Designing a nanobody against a CARD domain-containing protein

The target is a CARD domain-containing protein from Boreoeutheria: MADKILKDRRRLFVSSVSPGTLSSLLDELLDKKVLNQEEMERVRCENATTMDKARALIDSIIRKGPQACQILIAFICAEDSFLAEKLELSGPPSGSQLNTDSEAAPLPAPGGGHHGRHSGQL

The starting nanobody, numbered sequentially along its chain, is: QVQLVESGGGVVQPGRSLRLSCAASGFTLDDIASGWYRQAPGKQRELVASISEKSRYTNYADSVKGRFTISRDNSKNTMYLQMNSLKPEDTAVYYCATLVMRGLLYENFWGQGTQVTVSS

The two are predicted to dock like this:
């Protein structure tokens, strides 16, 4: 479940996320209605440091359940590839081309509110 | 069929520039996050630069900030890496990559790679 993945990565996310990435994540989560305006403002305004904002954000998303967690994972992977790799949210590279079409095809970035599709077993 | 084809590598002297290209087919490059990786001999493959869907965000490794620029040309479905002020440490095979979903996580789909050699 995606909530377990984020729980396991929580400490490293908090210590590693940049202010710029954090701001971008908040904007995307608001735009896709994963957070409402009040929730976003609470994260942004009631926390002084980037780390405290990161704690508030990831804990809020974890409380919202597995679907919200999957959306945050997708946004991290799309918006900050360095953070995504550090958190091990990006899997090992496969070969130079995909051999299976519908399940392994590149997915759109998480701008549409779509949950991702499974591409195979991990 | 999804493909990524890199080009533009070569042998150059330190301080010179190269521009790498990555032509995508079978999907629309602007709709997904993509990037450039490199692998030097005896080292692990490392992320160099990334660009999000719709070119909204870019990110760079600290070792290339200010020297390299990632971009996309949507009319050609092509991604670029402009590499300025090249150093011998930049010698590597450069791969373009794009995200694919694998279960609850993501992985990169790679091109064949193009060799960049910086030596005097």
């Amino acid at each position: 479940m995606a909530d377990k993945i984020l729980k396991d990565r929580r400490r490293l996310f908090v210590s590693s996320v940049s202010p710029g990435t954090l701001s971008s994540l908040l904007d995307e989560l608001l735009d896709k209605k994963v957070l409402n305006q009040e929730e976003m403002e609470r994260v942004r305004c009631e926390n002084a440091t980037t780390m405290d904002k990161a704690r508030a954000l990831i804990d809020s998303i974890i409380r919202k359940g597995p679907q919200a967690c999957q959306i945050l994972i997708a946004f991290i992977c799309a918006e900050d590839s360095f953070l995504a790799e550090k958190l091990e949210l990006s899997g090992p590279p496969s070969g130079s081309q995909l051999n299976t079409d519908s399940e392994a095809a590149p997915l759109p970035a998480p701008g549409g509110g779509h949950h991702g599709r499974h591409s195979g077993q991990l | 069929q999804v493909q990524l084809v890199e080009s533009g590598g070569g042998v150059v002297q330190p301080g010179r520039s190269l521009r790498l290209s990555c032509a995508a087919s079978g999907f629309t490059l602007d709709d997904i996050a993509s990037g450039w990786y490199r692998q030097a001999p005896g080292k692990q493959r490392e992320l160099v630069a990334s660009i999000s869907e719709k070119s909204r965000y870019t990110n760079y490794a600290d070792s290339v900030k200010g020297r390299f620029t990632i971009s996309r040309d949507n009319s050609k479905n092509t991604m670029y890496l402009q590499m300025n002020s090249l150093k011998p440490e930049d010698t590597a095979v450069y791969y373009c990559a794009t995200l694919v979903m694998r279960g609850l996580l993501y992985e990169n789909f790679w091109g064949q790679g193009t060799q960049v050699t910086v030596s005097s």

Every structure and every effect on binding described here is predicted by computation rather than measured.

What happens with Glu107→Leu in the binder's CDR3, where the glutamate only grazes the target from Gly91 to Ser94?

Prediction: The design ranks worse, so the starting sequence remains the reference, the best design so far. No reliable pose emerges, and contacts cannot explain the loss. A hydrophobic side chain may be ill suited to a position with so little to pack against.

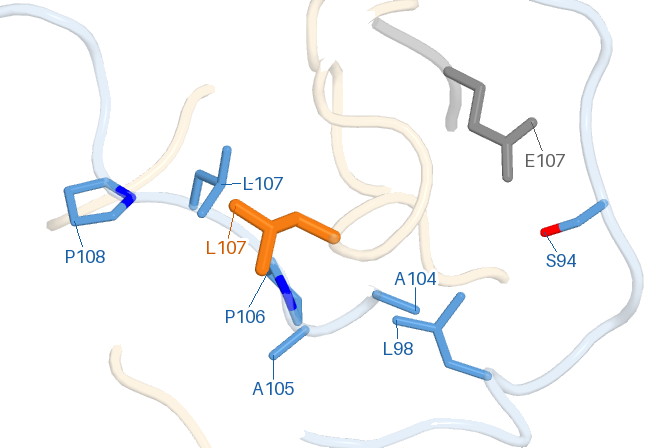
Glu107→Leu is overlaid on the reference pose, with the old side chain gray, the new one orange and target residues, including Ser94 and Leu98, blue. Dashes in these pictures mark polar contacts in a single prediction; the description keeps to bonds found in a majority of the models.

How does Ile32→Tyr fare in CDR1, where the isoleucine rests on target Pro108?

Prediction: It brings a large predicted gain, and Tyr32 enters the reference. The tyrosine lies against target Leu107 and Pro110 and hydrogen-bonds to the backbone of Pro108. As the pose shifts, binder Phe27 reaches target Leu107 and binder Glu53 gains packing and a backbone hydrogen bond with target Ala78, while binder Asn59 loses its bond to target Glu79. A broad ring with a polar tip probably suits this proline-rich stretch, which offers both nonpolar surface and backbone carbonyls.

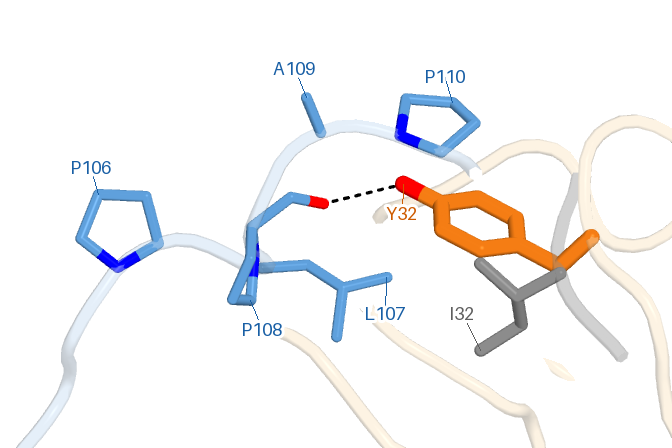
Ile32→Tyr is shown beside target Leu107, Pro108 and Pro110.

In CDR2, Glu53 now pairs its backbone with target Ala78, touches Ala78 and Gly111, and hydrogen-bonds to His114 and the Gly111 backbone. What does Glu53→Val do?

Prediction: The replacement is expected to help, and Val53 is carried forward. Valine keeps the packing and backbone bond at Ala78 and gives up the other contacts. A compact nonpolar group seems a better neighbour for the alanine's methyl than a charged one.

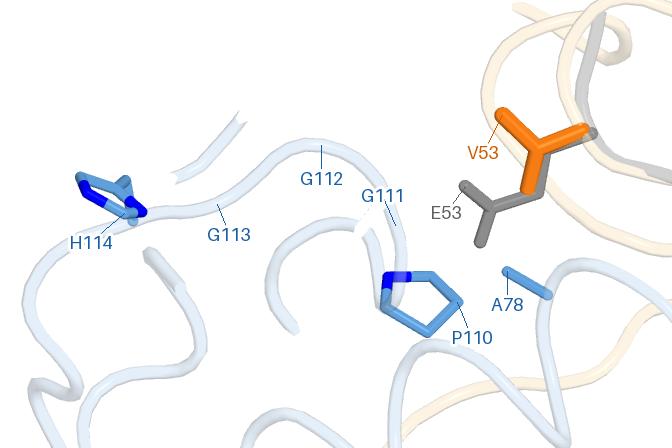
Glu53→Val appears with target Ala78, Gly111 and His114.

Tyr106 in CDR3 lies against target Ile73, Ala74, Cys77 and Ser90, and its backbone bonds to those of Leu89 and Gly91. What follows from Tyr106→Arg?

Prediction: This design ranks far worse than the reference. Arginine touches Cys77 and Ser90 and bonds to the Ser90 backbone, but the original backbone pairing is gone. In the shifted pose, binder Leu104 leaves target Met1 and binder Leu105 leaves target Ile5. The likely cost is a loop unseated from Leu89, with a charge brought near nonpolar surface.

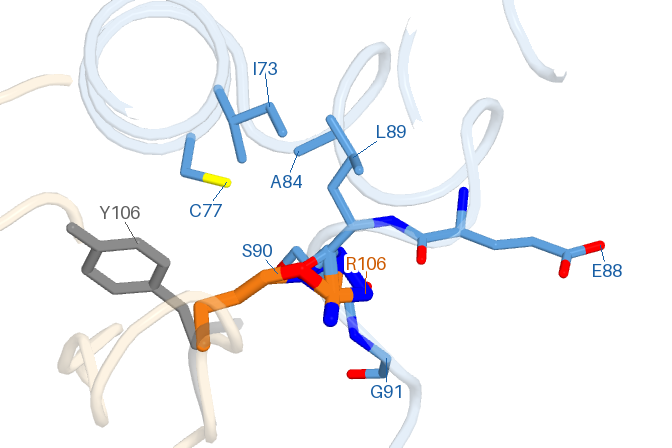
Tyr106→Arg is drawn among target Ile73, Cys77, Leu89 and Ser90.

What about Val53→Ala, at the binder position that sits against target Ala78 and pairs with its backbone?

Prediction: The predicted loss is large, and Val53 stays. The pose moves, and the alanine only brushes Ala78, without the backbone bond. Both glutamate and valine hold that contact, which suggests that it takes more than a methyl group to seat this part of CDR2.

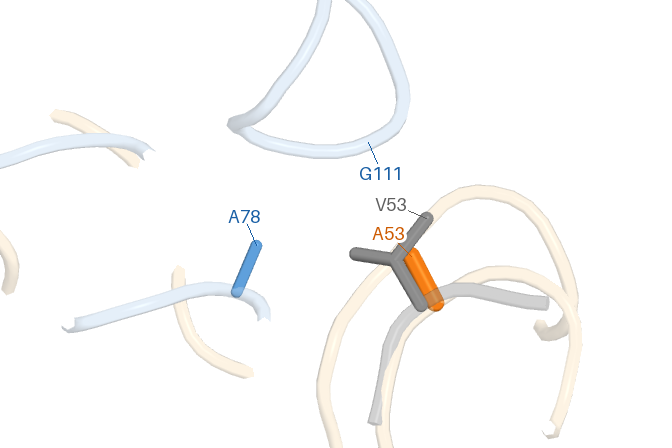
Val53→Ala is shown near target Ala78 and Gly111.

Binder Asn59 in CDR2 touches target Phe82, and binder Met101 in CDR3 touches target Gly120. How do Asn59→Met and Met101→Phe fare together?

Prediction: The pair is expected to hurt badly, and neither is kept. Met59 contacts target Asp80 and Phe82, and Phe101 meets target Gln70. The shift gives binder Arg56 a salt bridge to target Glu79, but separates binder Tyr32 from target Pro110 and binder Tyr57 from Glu79. The bulkier side chains may displace useful packing, though neither can be blamed alone.

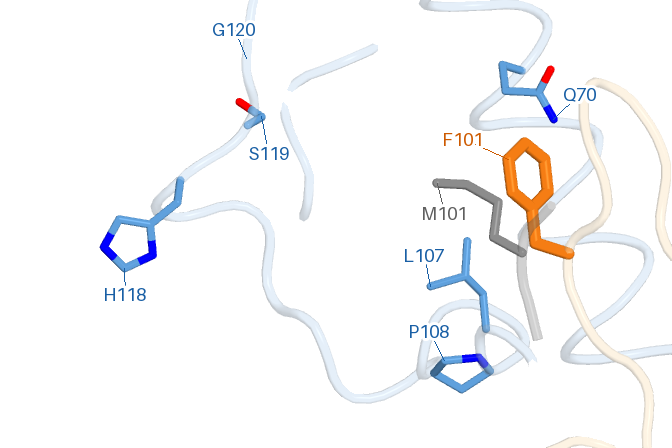
Met101→Phe appears with target residues including Gln70 and Gly120.

Phe109 in CDR3 has no lasting contact with the target in the reference. What does Phe109→Met do?

Prediction: The ranking is about the same, and the reference keeps Phe109. The pose shifts, but methionine finds no stable partner either, so this side chain probably contributes little to the interface.

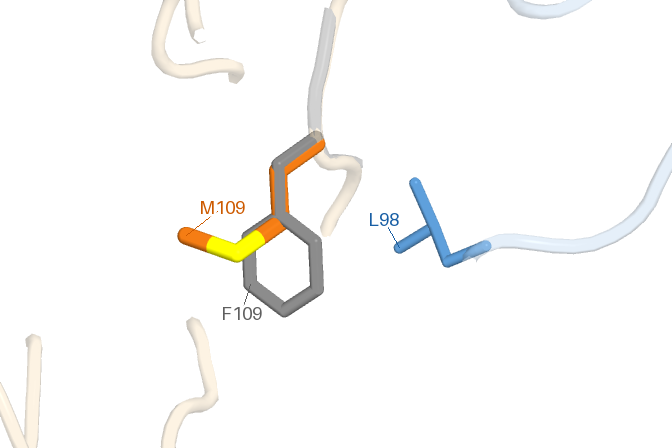
Phe109→Met is shown near target Leu98, with the reference binder overlaid on the new pose.

Binder Tyr32 rests on target Pro110 in the current reference. What is the effect of Tyr32→Asn?

Prediction: It ranks far worse, so Tyr32 remains. Asparagine touches target Pro108 instead as the pose adjusts. A small amide can form hydrogen bonds, but presumably cannot replace the surface that a ring offers to prolines.

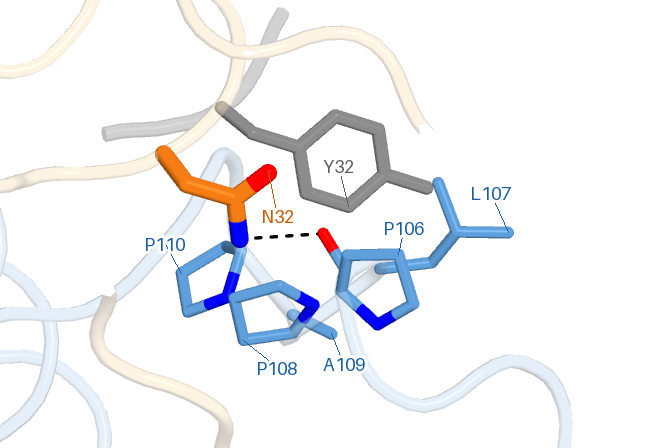
Tyr32→Asn is drawn beside target Pro106 through Pro110.

What happens with Tyr106→Ile, which puts a branched aliphatic group where the binder's ring meets target Ile73, Ala74, Cys77 and Ser90?

Prediction: A large loss is predicted, and the reference stands. Isoleucine keeps those packing partners and the backbone bond to target Gly91, and even adds target Leu107. However, the backbone bond to target Leu89 disappears, and binder Leu99 and Leu104 slip off target Ser90 and Met1, respectively. As with arginine, the seating of the loop may count for more than the side chain's own contacts.

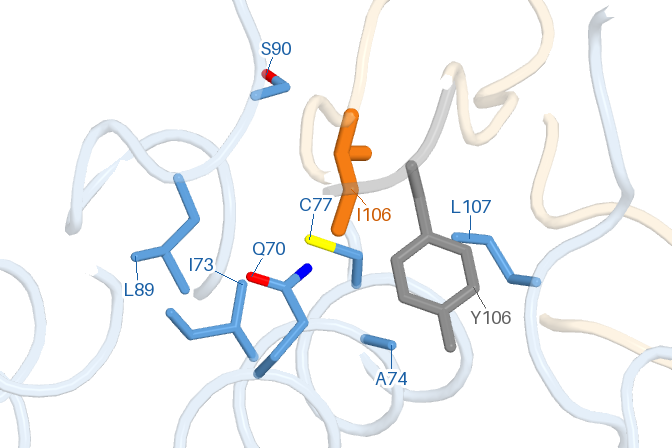
Tyr106→Ile appears among target Ile73, Ala74, Cys77 and Leu89.

In CDR3, Val100 only skims target Leu107, and Asn108 makes glancing contact with target Glu85 and Gly91. How does a design with Val100→Phe and Asn108→Thr compare?

Prediction: It ranks far worse and is set aside. Phe100 reaches target Leu98 and Ala104, and Thr108 pairs its backbone with target Ser94, while binder Tyr32 slides from target Pro110 to Pro106. The new contacts may come at the price of a poorer overall fit, but the effects of the two replacements cannot be separated.

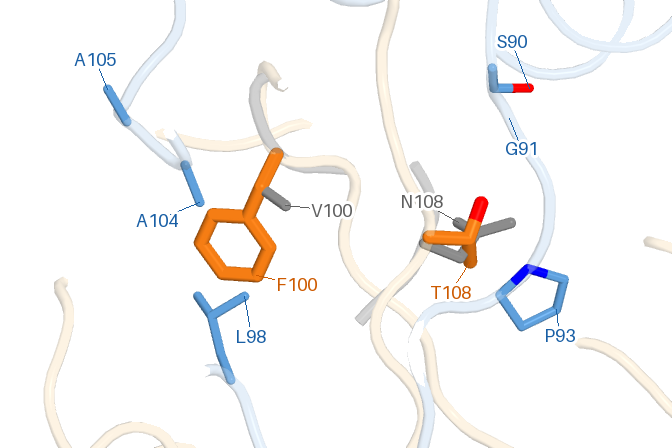
Val100→Phe and Asn108→Thr are shown near target Pro93, Leu98 and Ala104, with the reference binder overlaid on the new pose.

Binder Leu105 nestles against target Ile5 and Leu89, while its neighbour Tyr106 covers the target helix around Ala74 and bonds to the backbone of Leu89 and Gly91. What do Leu105→Asn and Tyr106→Gln do together?

Prediction: They are expected to hurt greatly, and both are dropped. Neither new residue holds on to the target, and the binder adopts a different pose. Polar amides probably match this hydrophobic patch poorly, although the share of each is unknown.

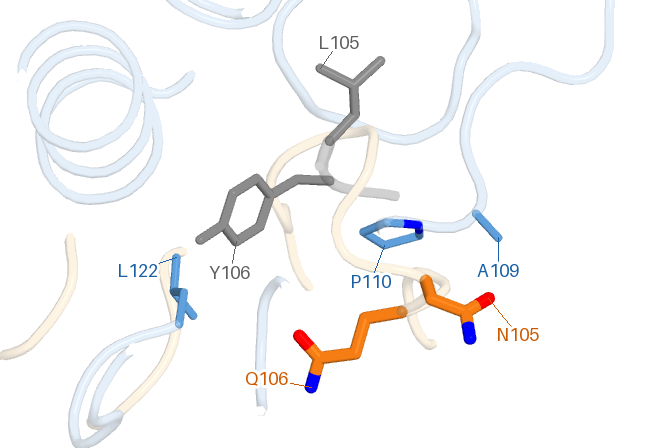
Leu105→Asn and Tyr106→Gln appear near target Ala109, Pro110 and Leu122, with the reference binder overlaid on the new pose.

Tyr57 in CDR2 hydrogen-bonds to target Ser24 and leans on Ser24 and Glu79. What comes of Tyr57→Glu?

Prediction: The outcome is essentially neutral, and the reference is unchanged. Glutamate hardly reaches either residue, but in the shifted pose binder Arg56 forms a salt bridge with Glu79. That bridge may offset the lost contacts, or the ring may simply matter little.

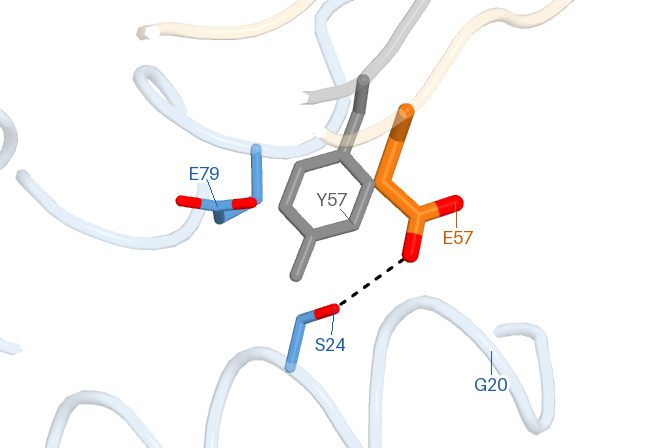
Tyr57→Glu is drawn with target Gly20, Ser24 and Glu79.

How does Tyr32→Asp fare, at the binder position that contacts target Pro110?

Prediction: This is a large predicted loss, and Tyr32 is retained. The pose is too uncertain for contacts to be read. Taken with the isoleucine and asparagine designs, the result suggests that this site prefers a large aromatic surface, which a short, charged side chain lacks.

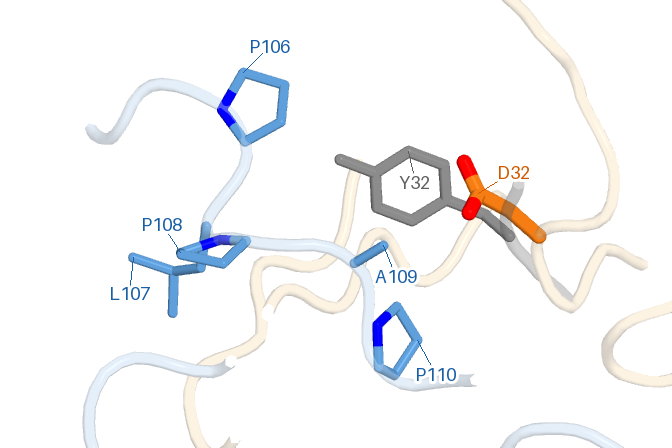
Tyr32→Asp is overlaid on the reference pose beside target Pro106 through Pro110.

Binder Glu107 just grazes target Gly91 in the reference. What does Glu107→Ser change?

Prediction: The design ranks about level, and Glu107 stays. Serine makes the same faint contact. Since serine is tolerated here and leucine ranks worse in the starting design, polarity may matter more than charge.

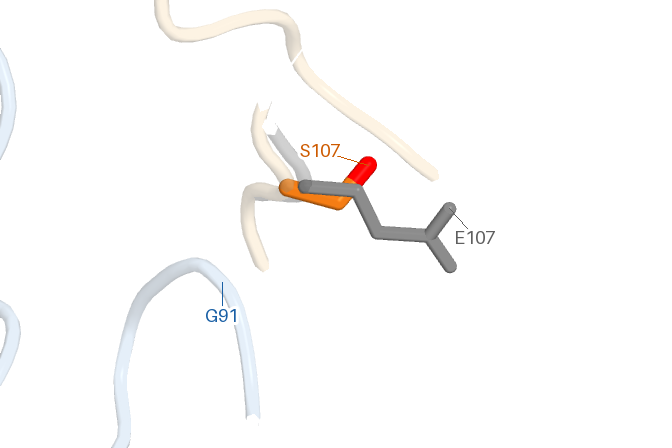
Glu107→Ser is shown next to target Gly91.

Binder Tyr57 contacts target Ser24 and Glu79, and binder Tyr106 contacts target Ile73, Ala74, Cys77 and Ser90 while pairing with the backbone of Leu89 and Gly91. What happens when Tyr57→Gln is combined with Tyr106→Gly?

Prediction: The design ranks better, and both replacements join the reference. Gln57 hydrogen-bonds to target Thr21 and the Glu79 backbone, and binder Arg56 gains a salt bridge to Glu79. Gly106 loses the ring's packing and the Gly91 bond but keeps the backbone bond to Leu89, which the arginine, isoleucine and glutamine designs all lack. With the pose shifted, binder Met101 settles onto Ala74 and Cys77. Glycine may keep the loop anchored while making room for methionine, but neither replacement is tested alone, so the credit belongs to the pair.

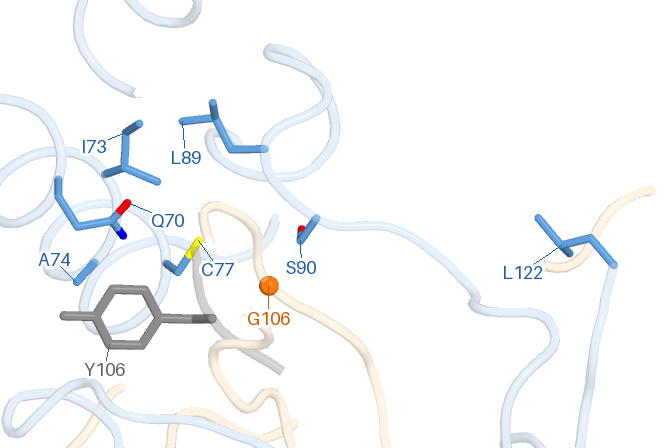
Tyr106→Gly appears among target Ile73, Ala74, Cys77 and Leu89.

Phe27 in CDR1 now has no persistent target contact, whereas Leu104 in CDR3 lies on target Met1 and Ile5 and bonds through its backbone to Gln70. How do Phe27→Ile and Leu104→Val fare?

Prediction: Together they are expected to hurt considerably, and neither is adopted. Neither new residue keeps a stable hold on the target. The shifted CDR3 finds other contacts, but binder Leu99 loses target Cys77 and Ser90, and binder Leu105 loses target Leu89. Valine may be too short to reach Met1 and Ile5, though an effect of Ile27 on the shape of CDR1 cannot be excluded.

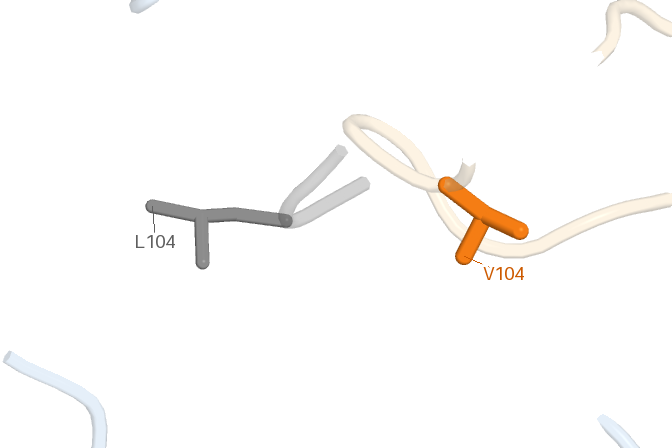
Leu104→Val is shown with the reference binder overlaid on the new pose and no target residue near enough to draw.

The best design overall carries Ile32→Tyr, Glu53→Val, Tyr57→Gln and Tyr106→Gly. It ranks far better than the start, and its interface is predicted with confidence.

Its sequence is: QVQLVESGGGVVQPGRSLRLSCAASGFTLDDYASGWYRQAPGKQRELVASISVKSRQTNYADSVKGRFTISRDNSKNTMYLQMNSLKPEDTAVYYCATLVMRGLLGENFWGQGTQVTVSS

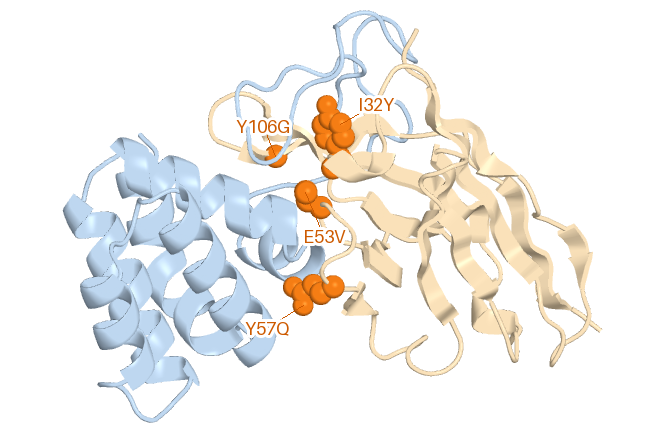
The whole final complex has the target in pale blue and the binder in pale orange, with side chains that differ from the start as orange spheres.

Against this target, the predictions favor a hydrophobic CDR3 held in place through its backbone. Binder Leu104 and Leu105 cover target Met1, Ile5 and Leu89, while binder Leu99 and Met101 cover the helix around target Cys77. Binder position 106 does best when its backbone pairs with target Leu89, as with tyrosine, or with glycine alongside Gln57.

Elsewhere on the binder, they favor tyrosine at 32 against the target's proline-rich stretch and valine at 53 against target Ala78. Binder Arg56 and Gln57 supply polar partners for target Thr21, Glu28 and Glu79. The framework residues Tyr37, Leu47 and Ala61 meet the target helix bearing Phe82 and Glu85, though no replacement tests them.

The predictions disfavor short polar residues at binder position 32, alanine at 53, leucine at 107, and changes that pull CDR3 off its hydrophobic patch. Methionine at 109, serine at 107 and glutamate at 57 make little difference. Added contacts alone are a poor guide, since several designs gain them and still rank far worse.